Designing a minibinder against a Photobacterium TIGR03899 family protein

The target is a TIGR03899 family protein from Photobacterium, possibly a single domain of it. The site is mostly helical, with a few loop residues, and mixes hydrophobic side chains with polar and charged ones. Structures and outcomes here are computed, so experiments might show different effects on binding.

Target sequence: MTNKVESIDKPIENSRALGVLKTFTDSKNKMKSIAEKYAIDGEINNTQERTLKERLQVRLQKKQQQEQSNLEQIIKQAYNQCNDETARDPDPDWLVRFIEMAQQIHTPSMQKLWAKILKQEIIQPGSVSLRTLKILLSMTHREAALFQKSPDSYLLHW

The starting binder has 84 residues and meets the target with two helices: MKISEEELRERVRRDAGAEIALVNRLFEEIKLEEAAAERAAAGDEDDEEAARLSREQALEMSRAFARSFKEAFLEDYREEFESQ

Predicted structure:
Amino acid sequence: MTNKVESIDKPIENSRALGVLKTFTDSKNKMKSIAEKYAIDGEINNTQERTLKERLQVRLQKKQQQEQSNLEQIIKQAYNQCNDETARDPDPDWLVRFIEMAQQIHTPSMQKLWAKILKQEIIQPGSVSLRTLKILLSMTHREAALFQKSPDSYLLHW
Amino acid sequence: MKISEEELRERVRRDAGAEIALVNRLFEEIKLEEAAAERAAAGDEDDEEAARLSREQALEMSRAFARSFKEAFLEDYREEFESQ
Repeated sequence: MTNKVESIDKPIENSRALGVLKTFTDSKNKMKSIAEKYAIDGEINNTQERTLKERLQVRLQKKQQQEQSNLEQIIKQAYNQCNDETARDPDPDWLVRFIEMAQQIHTPSMQKLWAKILKQEIIQPGSVSLRTLKILLSMTHREAALFQKSPDSYLLHW
Repeated sequence: MKISEEELRERVRRDAGAEIALVNRLFEEIKLEEAAAERAAAGDEDDEEAARLSREQALEMSRAFARSFKEAFLEDYREEFESQ
């Protein structure tokens, strides 16, 4: 008999550090929080209940669920923006790569942008290159928020 | 089928500029949509100094963003030209 799953469930004695995690003054606590979020804490967590293989499966499952959710949010917004415009077929290679990149977009404002890009491409294929998508993929949430908030950012770049 | 360096850079400037303009237009649509959604929750938010600093940072990022577009187009176009 094993109850290791339930011990994961319980507040860890270190999670009495609910206040410690909220202080954000300890870089080791922050690093541990990141490692636990992605299930990559096996070499720094003394509660080694899972094997490497099990930790890998947890990490991959979390990744896949997040990626699916990102895509579903993007396609939902793109679908809801359509108003019976005449549609065309995007390049199949473009679409495959669009999906691969879009699954990494979890910032709500960027998801709205990627949804609009998808709609634009089915209305007029060739509007947005894969190189543009790669550059947009590199933007952080902070960068996108700063760009979106400044009225001057749309007009000044060349 | 050779193009001069000047013509190459002009094509890059034109094409990267067009895509930047498109992305900017889509961002503006998002801003207008979110502003409409925020009308009912409007508080004047005080902080003009923070708004000015945010605008300066956004401007600098927009310039860096535009350079990245230009450099990416230039790299691709140069490789295509040299593969001939």

Below, residues numbered above 100 are the target's, and the rest are the binder's.

1. Phe69, on the binder's second helix, packs against the target's Thr132 and Ile135. What does Phe69Thr do? It is predicted to improve binding and is kept. Thr69 touches only Ile135, and the binder shifts, losing contacts with Trp158 and Gln148. The aromatic ring may have been an awkward fit, though the contacts alone do not explain the gain.

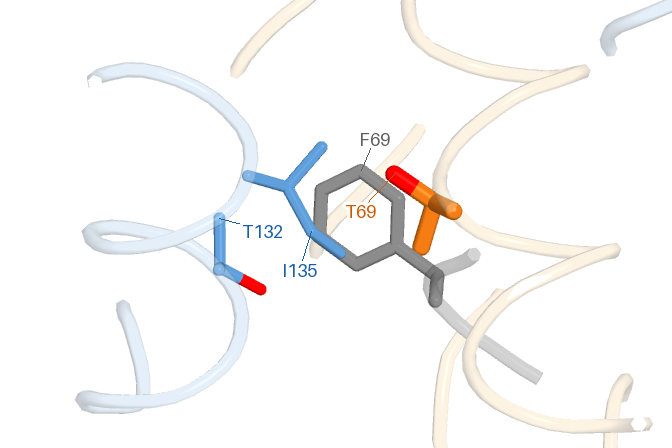
Phe69Thr beside Thr132 and Ile135, with the old side chain gray, the new one orange and target residues blue. Only one of the repeated predictions is pictured each time, with dashes for its possible hydrogen bonds; only those that persist from model to model count as bonds in the text.

2. Glu19, on the first helix, rests on Val128 and hydrogen-bonds to Ser129 and Thr132, while Phe65, on the second, contacts Thr132, Ile135, Leu136 and Met139. How do Glu19Leu and Phe65Gln fare? They score far below the best design so far, with no reliable placement of the binder. Leucine cannot make those hydrogen bonds and glutamine suits a hydrophobic patch poorly, so either could be responsible.

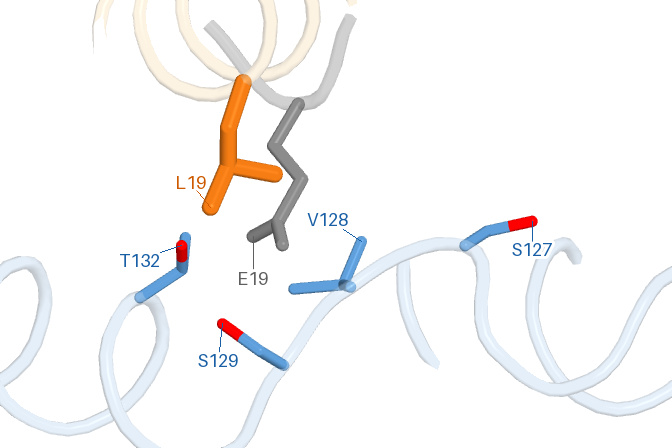
Glu19Leu, overlaid on the earlier pose, near Val128, Ser129 and Thr132.

3. Ile30, on the first helix, lies against Lys112, Leu113 and Lys116; Glu71, on the second, has no lasting contact. What follows from Ile30Val with Glu71Arg? The modelled interaction gets stronger, and both edits carry forward. Val30 adds Ser109 to its contacts as the binder shifts, while Arg71 stays free. The shorter side chain may seat the helix better, but a contribution from the charge reversal cannot be excluded.

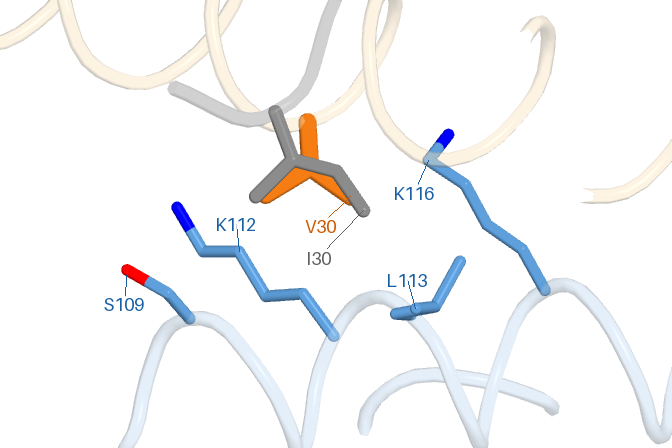
Ile30Val among Ser109, Lys112, Leu113 and Lys116, with the old binder overlaid on the new pose.

4. Glu33 forms a salt bridge with Lys116, Ser68 touches Ile135, and Phe73 leans on Arg131. What happens with Glu33Trp, Ser68Leu and Phe73Leu? The variant comes out far behind in the prediction, and its position is uncertain. Losing the salt bridge or crowding the interface at 33 or 68 could explain this.

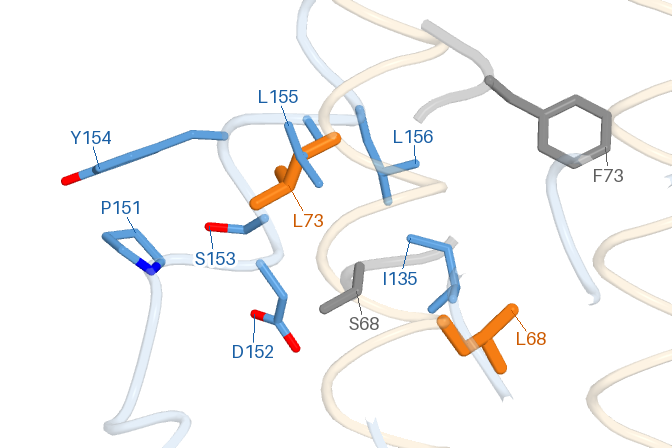
Phe73Leu and Ser68Leu, overlaid on the earlier pose, with Ile135 and the stretch from Pro151 to Leu156.

5. Phe27, on the first helix, packs against Leu113. How does Phe27Ile compare? It is predicted to impair binding. Ile27 still reaches Leu113, but the binder moves and Val23 leaves Val128. A flat ring probably fills this space better than a branched chain.

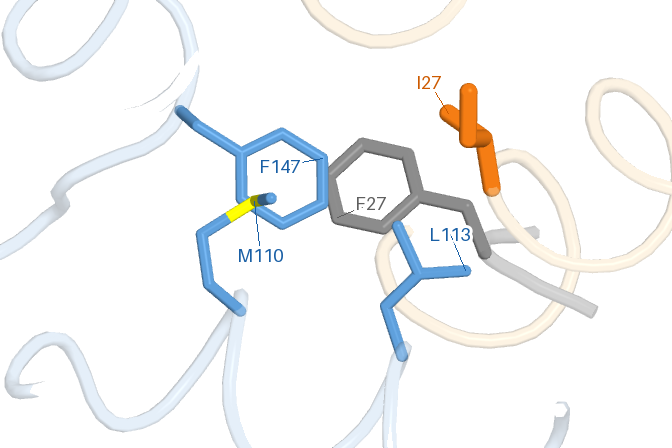
Phe27Ile near Met110, Leu113 and Phe147.

6. Along the first helix, Val23 touches Val128, Leu26 meets Lys116 and Ile117, and Val30 sits against Ser109, Lys112, Leu113 and Lys116. What of Val23Glu, Leu26Phe and Val30Pro? The modelled interaction gets much weaker, and no dependable pose emerges. A charge among hydrophobic residues, a bulky ring and a helix-breaking proline are all plausible causes.

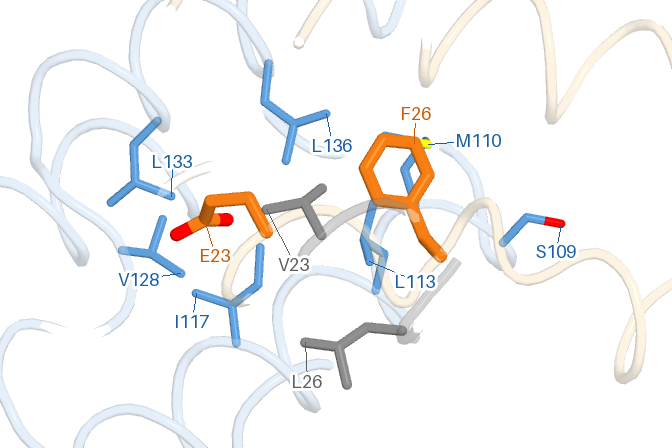
Val23Glu and Leu26Phe, overlaid on the earlier pose, near Leu113, Ile117, Val128 and Leu136.

7. Ala21 has no steady partner, Thr69 only grazes Thr132 and Ile135, and Asp76 forms a salt bridge with Arg131. Where do Ala21Arg, Thr69Leu and Asp76Ser lead? They come out ahead in the prediction and are all kept. Leu69 packs against Met139, Ser76 hydrogen-bonds to Arg131 and touches Ile135, and Arg21 remains free. In the shifted pose, Val23 and Phe65 reach Leu113, and Phe27 reaches Phe147. Better hydrophobic packing is a likely reason, though no edit can be credited alone.

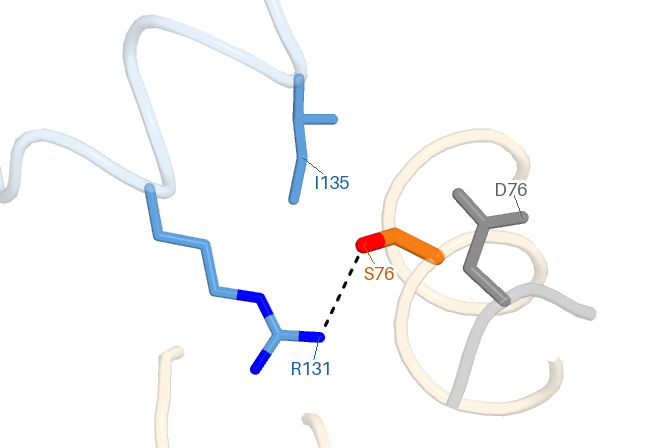
Asp76Ser beside Arg131 and Ile135, with the old binder overlaid on the new pose.

8. Leu22, on the first helix, contacts Gln120 and Ser127, while Phe27 now meets Leu113 and Phe147. What do Leu22Asn and Phe27Met do? They score far below the best design so far. Asn22 hydrogen-bonds to the Ser127 backbone but loses Gln120. Met27 keeps the ring's partners and adds Gln148, yet Val23 and Phe65 slip off Leu113. The new contacts seem a poor exchange for that packing.

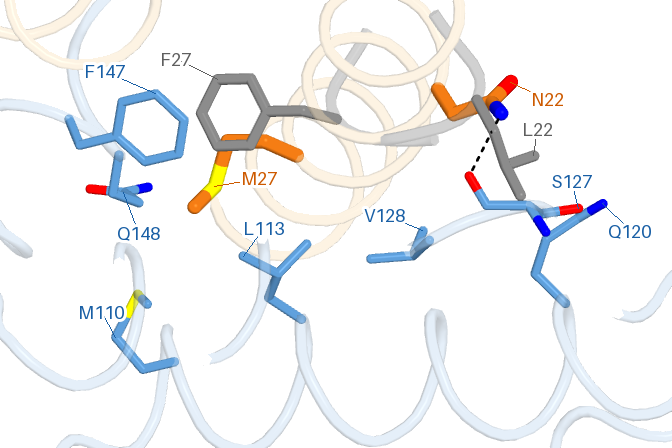
Phe27Met and Leu22Asn with Leu113, Gln120, Ser127, Phe147 and Gln148.

9. Glu38, on the first helix, brushes Lys149, and Glu60, on the second, has no stable contact. What is the effect of Glu38Gln and Glu60Asp? Predicted binding is about unchanged, and neither is adopted. Neither new residue engages the target steadily, as might be expected of mild edits at the margins.

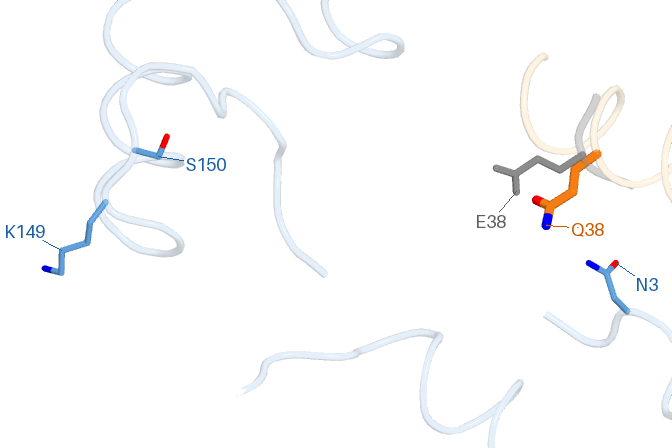
Glu38Gln near Lys149 and Ser150.

10. Ser76 hydrogen-bonds to Arg131 and touches Ile135. How does Ser76Val fare? It comes out level in the prediction, so serine stays. Valine keeps the Ile135 contact without the hydrogen bond, suggesting that this bond is dispensable.

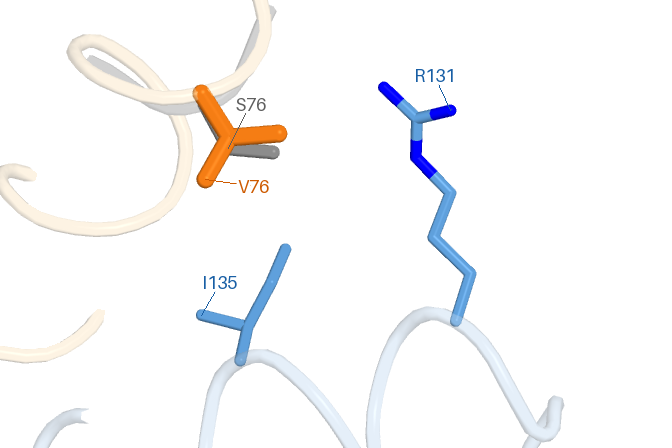
Ser76Val beside Arg131 and Ile135.

11. Leu26 packs against Lys116 and Ile117, and Tyr77, on the second helix, against Arg131. What comes of Leu26Phe with Tyr77Asp? The pair is predicted to impair binding greatly. Phe26 keeps leucine's contacts and adds Gln120, but Asp77 makes no lasting contact, despite a charge opposite to that of Arg131. Lost tyrosine packing, a poorly fitting ring at 26, or both may be the cause.

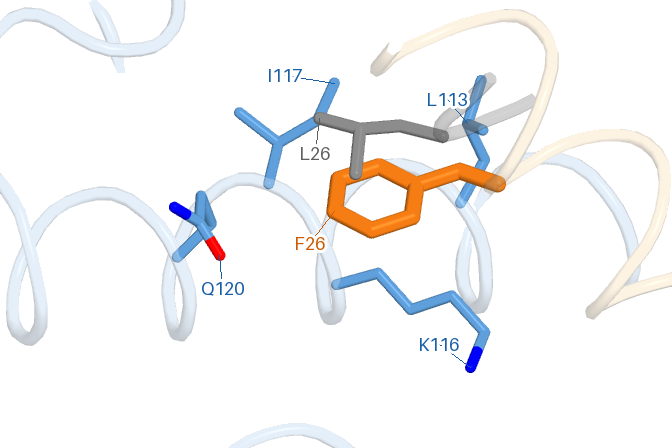
Leu26Phe among Leu113, Lys116, Ile117 and Gln120, with the old binder overlaid on the new pose.

12. Leu26 and Val30 flank Lys116, and Leu69 rests on Met139. What happens with Leu26Glu, Val30Ile and Leu69Met? The modelled interaction gets much weaker. Glu26 gains a salt bridge with Lys116 but loses Ile117, Ile30 lacks the Ser109 contact, and Met69 moves to Thr132 and Ile135. The bridge probably cannot make up for the disturbed packing.

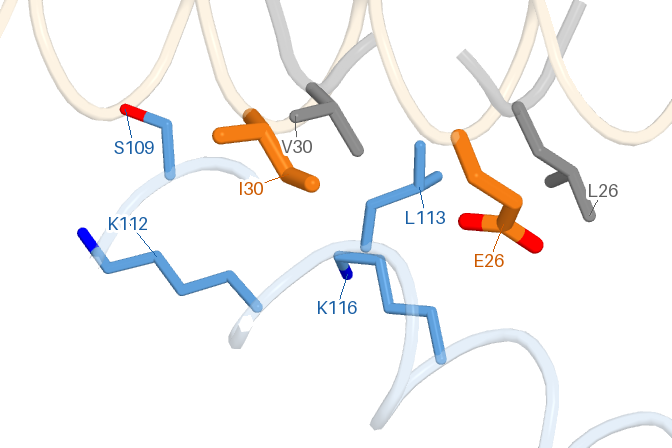
Val30Ile and Leu26Glu near Ser109, Lys112, Leu113 and Lys116, with the old binder overlaid on the new pose.

13. Glu34, on the first helix, hydrogen-bonds to Ser109 and forms a salt bridge with Lys112. Glu38 skims Lys149, and Arg67 has no steady partner. How do Glu34Asp, Glu38Met and Arg67Leu compare? They fall far behind in the prediction. The binder shifts, Asp34 only brushes His141 and Ala145, Met38 meets Leu146 and Lys149, and Leu67 stays free. Aspartate may be too short to hold glutamate's partners, or methionine may favor the displaced pose.

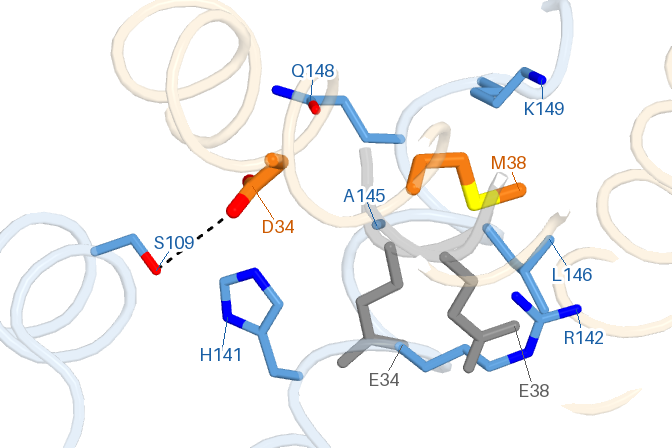
Glu34Asp and Glu38Met with Ser109, His141, Ala145, Leu146 and Lys149, with the old binder overlaid on the new pose.

14. Glu29, on the first helix, pairs with Lys116, Val30 nestles by Lys112 and Leu113, and Ser68 touches Met139. What follows from Glu29Asn, Val30Ala and Ser68Arg? The variant scores far below the best design so far and cannot be placed with confidence. Alanine may leave a gap, and a long, charged arginine may fit badly beside Met139. The lost charge at 29 is not tested separately.

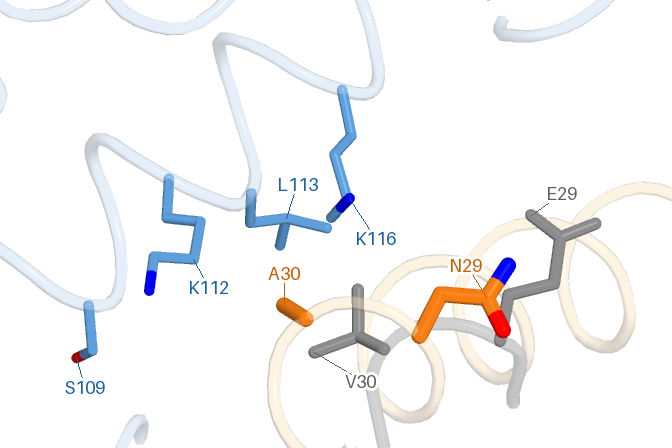
Val30Ala and Glu29Asn near Ser109, Lys112, Leu113 and Lys116.

15. Glu19 packs against Val128 and Ser129 and hydrogen-bonds to Ser129 and Thr132, while Glu38 hardly reaches Lys149. What do Glu19Asn and Glu38Ala do? They are predicted to impair binding severely. Asn19 still bonds to Thr132 and the Ser129 backbone, but loses Val128 and the Ser129 side chain, and Ala38 has no steady contact. Since Glu38 does so little, the loss of glutamate's reach and charge at 19 is the likelier cause.

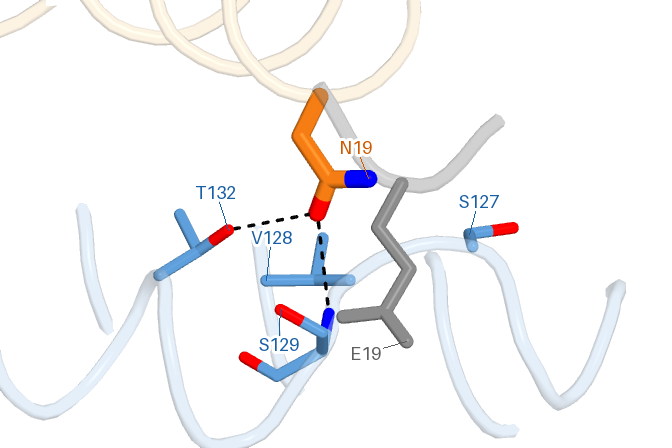
Glu19Asn beside Val128, Ser129 and Thr132.

16. Val30 contacts Ser109, Lys112, Leu113 and Lys116, Glu33 pairs with Lys116, and Glu60 is free. What of Val30Arg, Glu33Leu and Glu60Thr? The modelled interaction gets far weaker. Arg30 puts a positive charge next to Lys112, and neither Leu33 nor Thr60 holds a contact. Repulsion and the lost salt bridge probably both count against it.

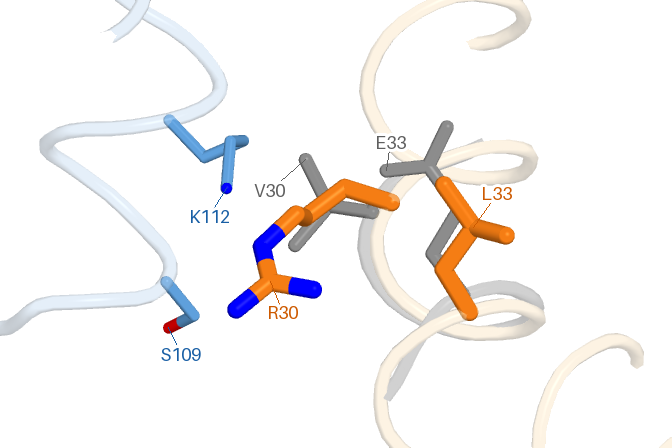
Val30Arg and Glu33Leu with Ser109 and Lys112, with the old binder overlaid on the new pose.

17. Glu80, near the end of the second helix, forms a salt bridge with Arg131. How does Glu80Leu fare? It scores about the same as the best design so far and is not kept. Leu80 only grazes Arg131, so this peripheral bridge seems to add little, perhaps because water competes for both charges.

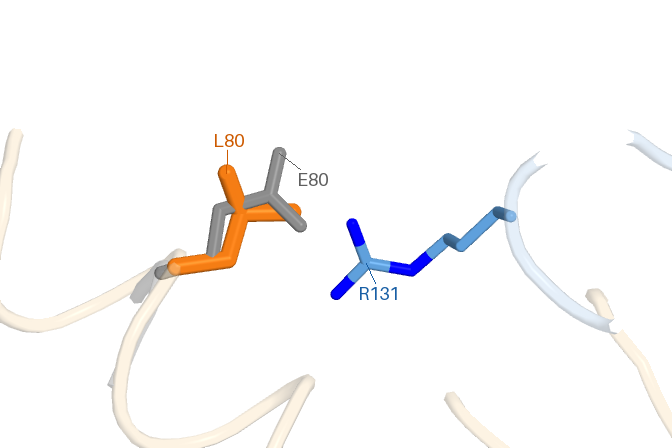
Glu80Leu beside Arg131.

18. Phe27 meets Leu113 and Phe147, Glu29 pairs with Lys116, and Phe73 covers Thr132 and Ile135. Where do Phe27Tyr, Glu29Ser and Phe73Ala lead? Predicted binding hardly changes, and the edits are not adopted. Tyr27 keeps Leu113, Ser29 hydrogen-bonds to Lys116, and Ala73 still touches Ile135. Each apparently preserves enough of the old role, although opposing effects could cancel.

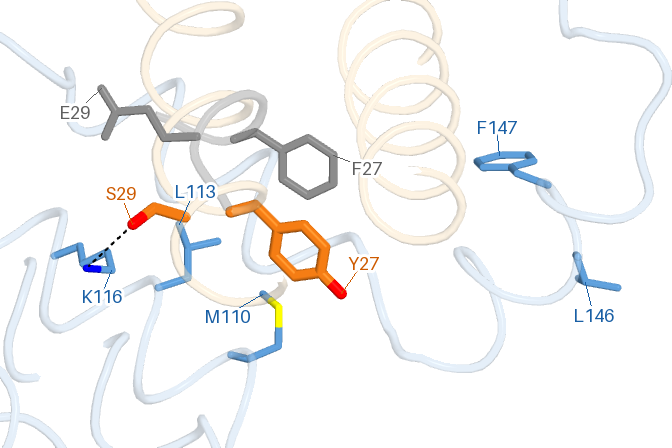
Phe27Tyr and Glu29Ser near Leu113, Lys116 and Phe147.

The best design overall comes from trial 7 and carries Ala21Arg, Ile30Val, Phe69Leu, Glu71Arg and Asp76Ser. It comes out far ahead of the start in the prediction, with a confidently modelled interface.

Final sequence: MKISEEELRERVRRDAGAEIRLVNRLFEEVKLEEAAAERAAAGDEDDEEAARLSREQALEMSRAFARSLKRAFLESYREEFESQ

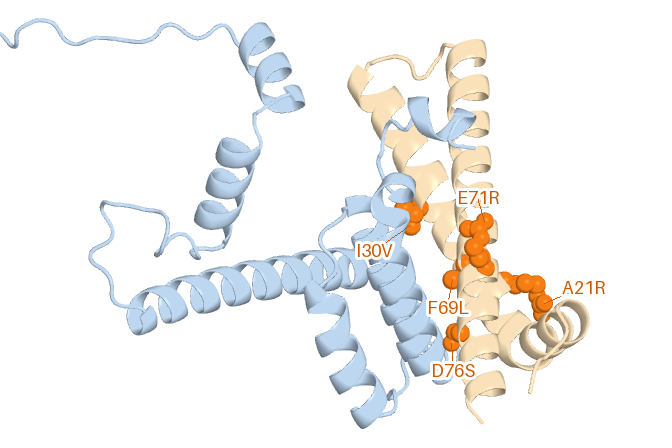
The final complex, with the target pale blue, the binder pale orange and the side chains that differ from the start as orange spheres.

The predictions favor a hydrophobic center on the binder: Val23, an aromatic ring at 27 and a compact Val30 against the target's Leu113, Leu26 against Ile117, and Phe65 and Leu69 against Met139. Around it, they favor glutamate at 19 for the Ser129 loop and at 33 and 34 for Lys116 and Lys112, with Leu22 on Gln120, a small residue at 68 and Tyr77 on Arg131. Positions 29, 73, 76 and 80 appear more tolerant, as do 38 and 60 for mild edits.

The predictions argue against polar or charged residues in the center, proline within the first helix, positive charge beside Lys112, and shorter side chains at 19 or 34. Most of these preferences are inferred from combined edits, so they are less certain than the preference for phenylalanine over isoleucine at 27, which is tested alone.